The starting design is a 118-residue nanobody that sits mainly against strands of its target, a ChsH2 C-terminal OB-fold domain-containing protein from Mycobacteriales.

Target: MSMSSAEPALYQVDSRGVPILYGARDSTGFVSFPYQGAGSLLTGEDGTALRRVRLSGRGRIVARATVHRHPAGDIAVPFTVASIVLEEGPLVRGILAGAGYGAVGDNVRATTVAVPESGNTVCELRFEVVSEEGPR

Starting nanobody: QVKLEESGGGLVQAGGSLRLSCAASGRSFELLNFGWFRQTPGKERELVAAITALFGRTHYADSVKGRFTISRDNAKSTVYLQMNSLKPEDTAVYYCAAHDQFIDRFYWGPGTQVTVSS

Modelled complex:
């Protein structure tokens, strides 16, 4: 059974549906998301070449908004969009797993949810709050 | 609005050490990515070291790995560059930069001169 990314230009998924996120490091040393080189012809010719960096998918919520009205009707409301700073530096925006979960300051990790789509399994990117164990 | 001011530059002998400081004012210090860059006359400004928002992950130019250490102190809104084992090739104007990803804007300090004599 194959699993595919709902947005292959942004992320890939492995055979278990685990998201694989790539960023780009440029000459400033900072990492941006996504890495466009996976879907484009990128030369490493000079010092301006982007380096691909695999991202951990872990980050922290820095802003959020809950969507209560969804004109297209393809996603159940309410759902929450968060701005998330990833461990490697990029700011990304994504939908939180579980409506109403996740507060500013919560740690999250990238995950997927399976969505029925024309007879295959399509994985949509989400971010889920991770539970921290006690202070040990 | 983010304002940056570097300090700690000066003249030092090869093999010596300096610590640069970058005081940041403005909102959301914790949410900024920071970097140290340097420039010599006739060359492009180049990355020296970078440190990420919140998690403090670091990245270094190959030429300074093992010799320089970038750090941040959120309580003092200050970023540091500890420079050890300095070489004449490290002579440059050093600039602190901040990246605000919410508006995709870089802010730069005025720079501080570091001169390493042989």
């Amino acid at each position: 059974m194959s699993m595919s990314s709902a947005e292959p230009a942004l992320y890939q998924v492995d055979s278990r549906g685990v998201p694989i996120l790539y960023g780009a490091r440029d000459s400033t040393g900072f990492v941006s998301f996504p890495y466009q080189g996976a879907g484009s012809l990128l030369t490493g010719e000079d010092g301006t070449a982007l380096r691909r960096v695999r991202l951990s998918g872990r980050g922290r919520i820095v802003a959020r908004a809950t969507v209560h009205r969804h004109p297209a009707g393809d996603i159940a409301v309410p759902f929450t969009v968060a701005s998330i700073v990833l461990e490697e530096g990029p700011l990304v925006r994504g939908i939180l797993a579980g409506a109403g979960y996740g507060a500013v300051g919560d740690n999250v990790r990238a995950t997927t949810v399976a969505v029925p789509e024309s007879g295959n399994t399509v994985c949509e990117l989400r971010f889920e709050v991770v539970s921290e164990e006690g202070p040990r | 609005q983010v304002k940056l001011e570097e300090s700690g530059g000066g003249l030092v002998q090869a093999g010596g050490s300096l610590r640069l400081s970058c005081a940041a004012s403005g909102r959301s210090f914790e949410l900024l990515n920071f970097g140290w860059f340097r420039q010599t006359p006739g060359k492009e400004r180049e990355l020296v070291a970078a440190i990420t928002a919140l998690f403090g992950r670091t990245h270094y130019a190959d030429s300074v790995k093992g010799r320089f250490t970038i750090s941040r102190d959120n309580a003092k809104s200050t970023v540091y560059l500890q420079m050890n084992s300095l070489k004449p090739e490290d002579t440059a104007v050093y600039y602190c930069a901040a990246h605000d990803q919410f508006i995709d804007r870089f802010y730069w300090g005025p720079g501080t001169q570091v001169t390493v004599s042989s």

Numbering runs sequentially along each chain, without an antibody scheme. The binder's CDR2 covers the target's Arg60 and Val85 through Gly89, CDR3 reaches Phe30, Val62 and Leu91, and CDR1 and the framework add contacts nearby. Nothing here is measured: every structure and outcome is a model's prediction. Each design is compared with the parent, the best design so far.

## Design 1

Q: The binder's Ser28, in CDR1, makes no steady target contact. What does S28N do?

A: It is predicted to be helpful, and this design becomes the parent. Asn28 makes no steady contact either, so the contacts leave the gain unexplained.

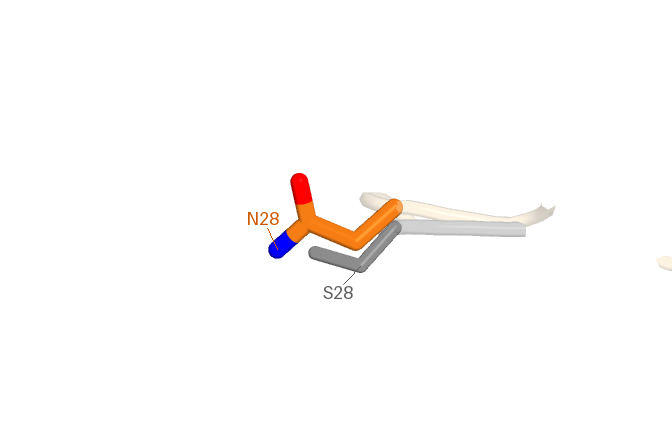
S28N, with no target residue close enough to draw; close-ups show old side chains in gray, new ones in orange and target residues in blue. Each close-up shows one of several predicted models, with close polar atoms joined by dashes; some don't hold up in repeat predictions, and the text doesn't count them.

## Design 2

Q: In CDR3, His99 touches the target's Phe30, Gln101 hydrogen-bonds to the backbone of Gly89 and Leu91, and Phe102 rests on Val62 and Leu91. What follows from H99K, Q101V and F102W?

A: Together they are predicted to boost binding, and all carry forward. Lys99 keeps Phe30, Val101 meets Val85, and Trp102 adds Ala63 and Ser83. The binder's Asn33 and Thr52 gain hydrogen bonds to the backbone of Gly89 and Glu87, respectively. Broader nonpolar packing may help offset the glutamine's lost bonds.

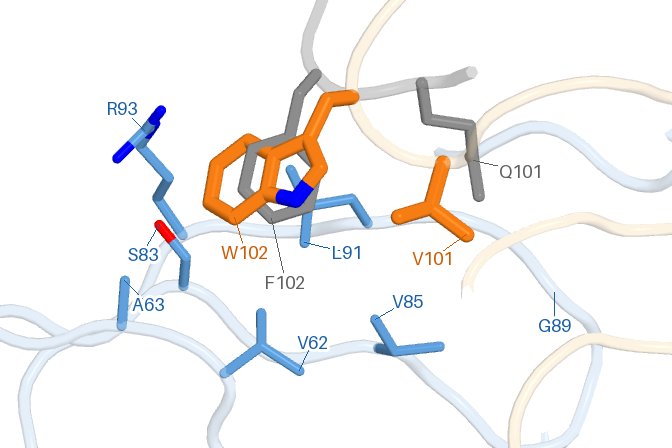
F102W and Q101V with target Val62, Ala63, Ser83, Val85 and Leu91.

## Design 3

Q: The binder's Arg57, in CDR2, forms a salt bridge with the target's Glu87, while Val101 touches Val85 and Trp102 covers the Val62 patch. How do R57I, V101A and W102F fare?

A: They are predicted to diminish binding sharply. Ile57 touches Glu87 without pairing with its charge, Ala101 only grazes the target, and Phe102 loses Ala63 and Ser83. Any of these losses could matter.

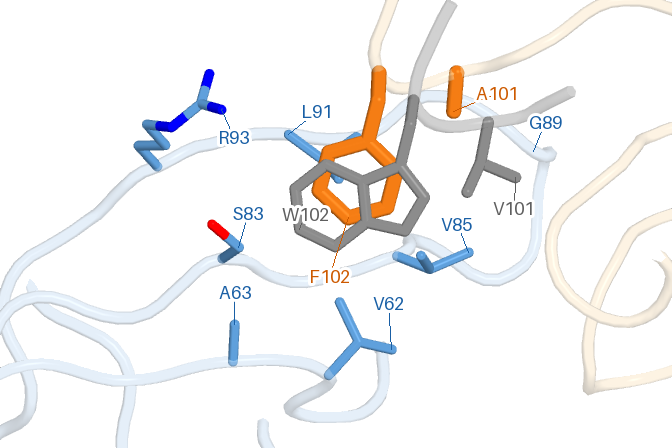
W102F and V101A with target Val62, Ala63, Ser83, Val85 and Leu91.

## Design 4

Q: The binder's Phe55, in CDR2, lies against the target's Gly59, Arg60, Leu86 and Glu87. Lys99 touches Phe30, and Phe106 in CDR3 touches Thr28 and Phe30. What about F55G, K99P and F106L?

A: The design is far inferior by the score. The nanobody docks differently, with Gly55 making no steady contact, Pro99 on Leu91 and Leu106 on Leu41. Losing a ring and constraining CDR3 with proline may both disturb the fit.

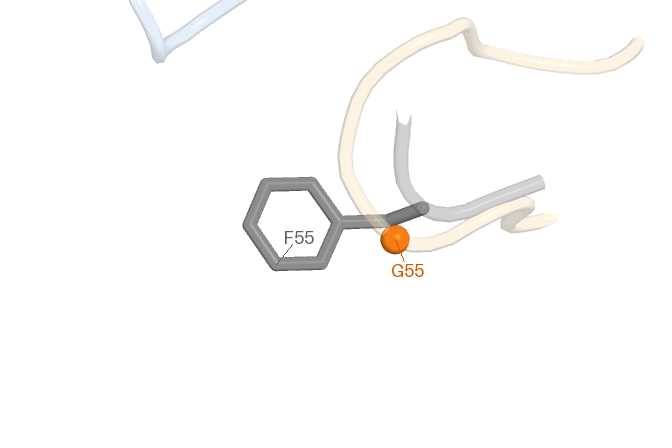
F55G, with the old binder laid onto the new pose and no target residue close enough to draw.

## Design 5

Q: The binder's Asn33, in CDR1, touches the target's Phe30 and bonds to Gly89. His59 in CDR2 meets Arg25, and Phe106 meets Thr28 and Phe30. What happens with N33V, H59K and F106W?

A: The combination is predicted to be very harmful. The model cannot place the nanobody reliably, so explanations are tentative: valine has no side-chain hydrogen bond to offer, and lysine could repel Arg25.

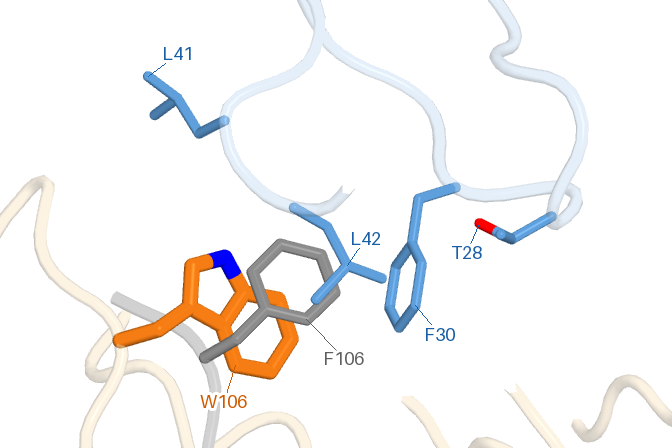
F106W with target Thr28, Phe30, Leu41 and Leu42.

## Design 6

Q: The binder's Phe34, in CDR1, grazes the target's Phe30, which Lys99 and Phe106 both contact. What do F34L, K99R and F106I bring?

A: They are predicted to be harmless, with no clear gain, so the parent stays. Leu34 still grazes Phe30, Arg99 keeps it and adds Leu42, and Ile106 holds Thr28 and Phe30. Similar side chains seem to do similar jobs here.

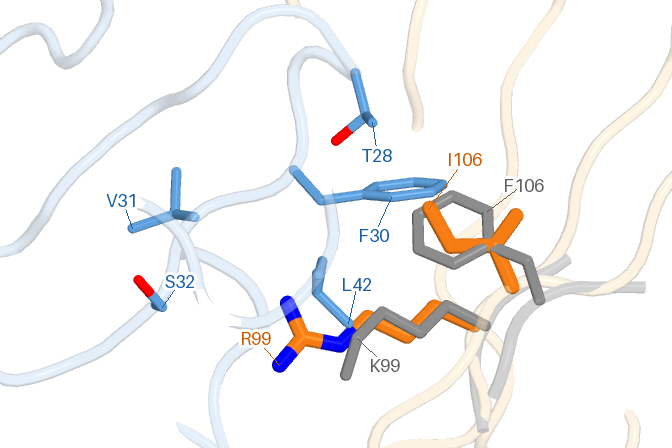
F106I and K99R with target Thr28, Phe30 and Leu42.

## Design 7

Q: In CDR3, Ile103 and Arg105 have no steady target contact, while Phe106 touches the target's Thr28 and Phe30. Where do I103T, R105E and F106I lead?

A: This design is superior by the score and becomes the parent. Thr103 and Glu105 remain off the interface, Ile106 keeps only Phe30, and the binder's Val101 gains Leu91. The loop may settle differently, but no single substitution can take the credit.

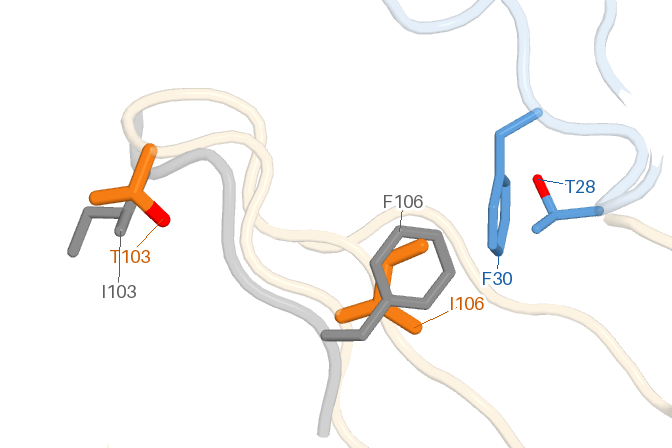
F106I and I103T with target Thr28 and Phe30.

## Design 8

Q: In CDR1, Leu31 brushes the target's Val62 and Val85, and Asn33 contacts Phe30 and bonds to Gly89. Ile106 also touches Phe30. How do the aromatics of L31F, N33Y and I106F do?

A: Binding is predicted to diminish. Phe31 meets Val62, Phe106 keeps Phe30, and Tyr33 bonds instead to the backbone of the target's Val31 and Glu88. However, the binder's Leu54 loses Arg60, and Val101 loses Val85 and Leu91. The added bulk may displace neighbouring contacts.

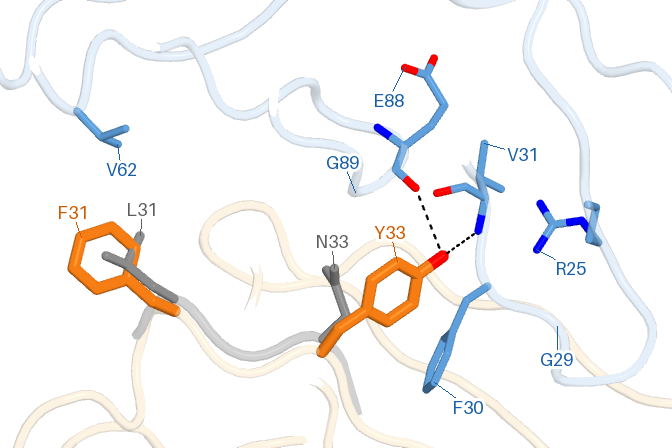
N33Y and L31F with target Phe30, Val31, Val62, Glu88 and Gly89.

## Design 9

Q: The binder's Lys99 touches the target's Phe30, Val101 touches Val85 and Leu91, and Trp102 spans Val62, Ala63, Ser83 and Leu91. What if K99H, V101Q and W102F restore the starting residues?

A: The model predicts considerable harm. Gln101 recovers its backbone hydrogen bonds, but His99 only skims Phe30 and Leu41, and Phe102 loses Ala63. As in design 2, packing seems to outweigh those bonds.

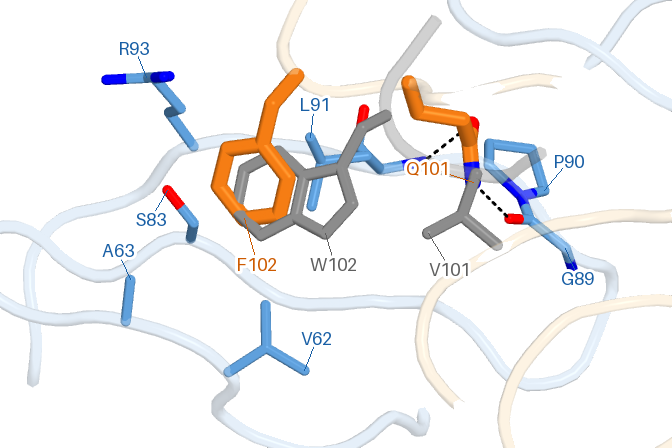
W102F and V101Q with target Val62, Ala63, Gly89 and Leu91.

## Design 10

Q: The binder's Phe34 and Gly35, in CDR1, lightly touch the target's Phe30, and Lys99 rests against it. What comes of F34L, G35F and K99W?

A: By the score, the result is greatly inferior. Leu34 loses contact, while Phe35 and Trp99 reach Phe30 and Leu42. In CDR2, Thr52 loses its bond to Glu87 and His59 leaves Arg25. The large rings may tilt the nanobody away from those contacts.

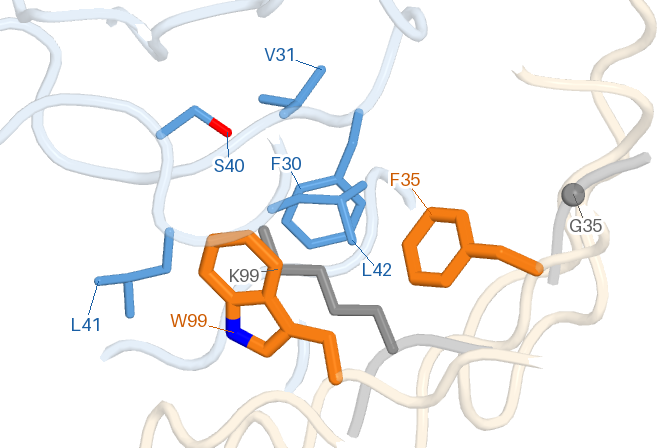
K99W and G35F with target Phe30, Leu41 and Leu42.

## Design 11

Q: The binder's Asn33 and Thr52 bond to the target's backbone at Gly89 and Glu87, and Phe55 lies alongside. What is the effect of N33G, T52I and F55G?

A: A steep fall in binding is predicted. No dependable pose emerges, plausibly because two hydrogen-bonding side chains and an aromatic ring disappear together.

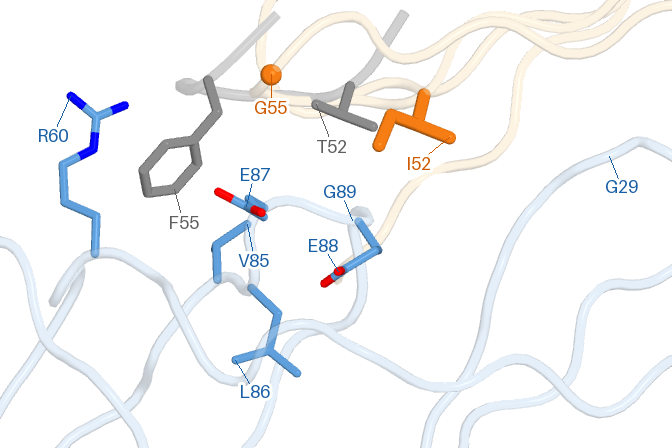
F55G and T52I with target Arg60, Leu86, Glu87, Glu88 and Gly89.

## Design 12

Q: The binder's Lys99 lies against the target's Phe30. What does K99H do alone?

A: It is predicted to be harmful. His99 still touches Phe30, but the binder's Val101 loses Val85. A long, flexible side chain may suit CDR3's position better than a short ring does.

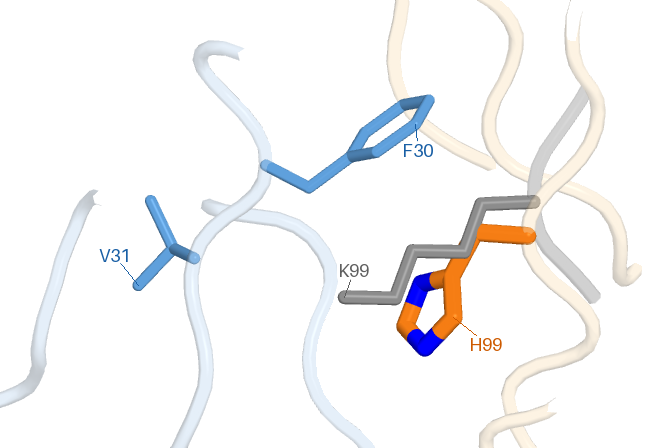
K99H with target Phe30 and Val31.

## Design 13

Q: The binder's Leu54, in CDR2, contacts the target's Arg60 and Val85. How does L54N fare?

A: This substitution is predicted to diminish binding greatly. Asn54 keeps Arg60 but loses Val85, and the binder's Phe55 trades Leu86 for Asn107. Though near leucine in size, the polar amide probably makes a poor partner for valine.

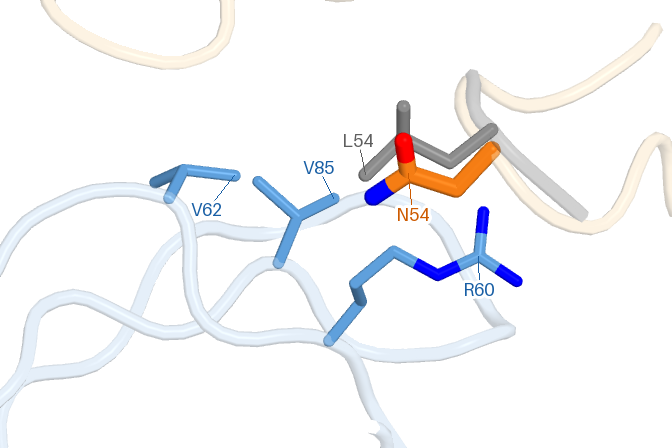
L54N with target Arg60, Val62 and Val85.

## Design 14

Q: The binder's Phe55 covers the target's Gly59, Arg60, Leu86 and Glu87. In CDR3, Ala97 grazes Phe30 and Lys99 rests on it. What about F55N, A97I and K99Q?

A: The design proves far inferior by the score. Ile97 and Gln99 both contact Phe30, while Asn55 hydrogen-bonds to Glu87 and loses the ring's other partners. That bond may be a poor exchange for broad packing, though the other substitutions could contribute.

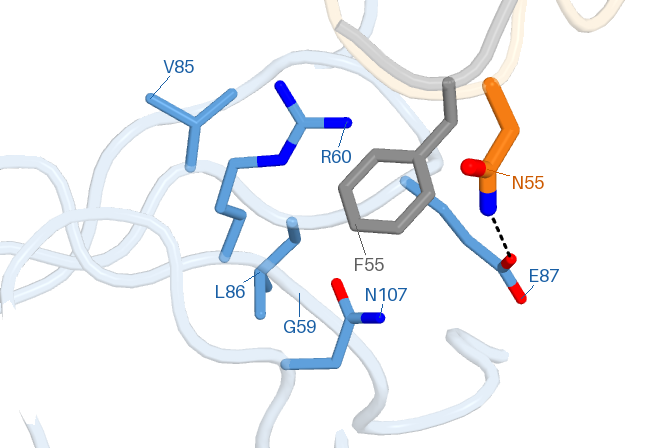
F55N with target Gly59, Arg60, Leu86 and Glu87.

## Design 15

Q: The binder's Leu31, Leu54 and Val101 surround the target's Val85, with Leu31 barely reaching it. What happens with L31P, L54V and V101T?

A: They are predicted to do substantial harm. Val54 keeps Arg60 and Val85, but Pro31 has no steady contact, Thr101 retains only Leu91, and the binder's Trp102 loses Ala63. Thinner nonpolar cover is a likely cause.

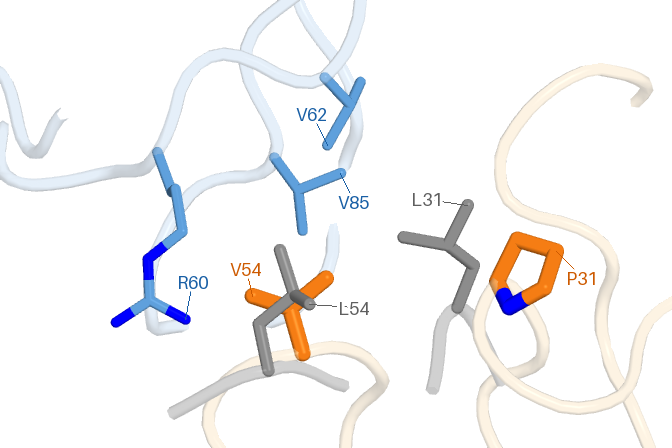
L31P and L54V with target Arg60, Val62 and Val85.

## Design 16

Q: The binder's Leu54 sits against the target's Arg60 and Val85. What does L54T do?

A: It is inferior by the score, though less so than L54N. Thr54 keeps both partners. Its methyl group may preserve some of the nonpolar packing that leucine supplies more fully.

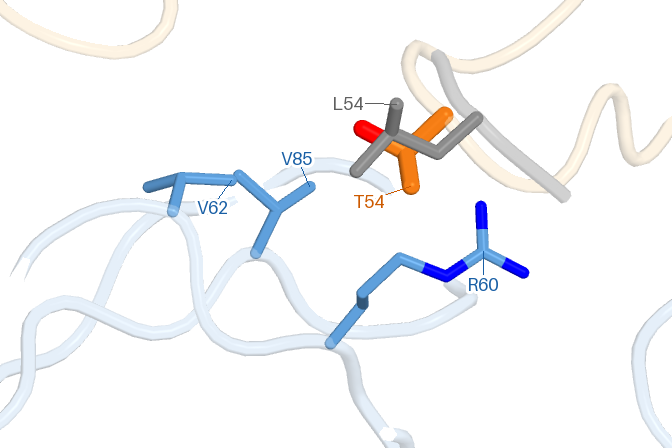
L54T with target Arg60, Val62 and Val85.

## What the target wants

Design 7 is the overall best, far superior to the start by the score, with a confidently predicted interface. It carries S28N, H99K, Q101V, F102W, I103T, R105E and F106I.

Final nanobody: QVKLEESGGGLVQAGGSLRLSCAASGRNFELLNFGWFRQTPGKERELVAAITALFGRTHYADSVKGRFTISRDNAKSTVYLQMNSLKPEDTAVYYCAAKDVWTDEIYWGPGTQVTVSS

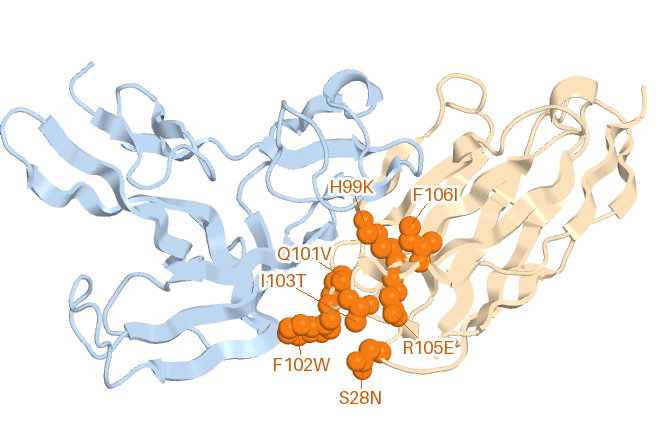
The final complex, with the target pale blue, the binder pale orange and side chains that differ from the start as orange spheres.

The predictions favor nonpolar cover across the target's strands: the binder's Leu54 and Val101 on Val85, Trp102 over Val62 and Leu91, and Phe55 beside Arg60 and Leu86. Against the target's Phe30, they favor a long, flexible Lys99, with Ile106 nearby. They also favor keeping the binder's small polar Asn33 and Thr52 for backbone hydrogen bonds, and Arg57 to pair with Glu87.

Only Leu54, Lys99 and the noncontacting Asn28 are supported by single substitutions; the rest is inferred from combinations. The predictions argue against polar residues at binder position 54, histidine at 99, removing the ring at 55, and crowding the target's Phe30 with several large aromatics, whose new contacts can come at the expense of existing ones.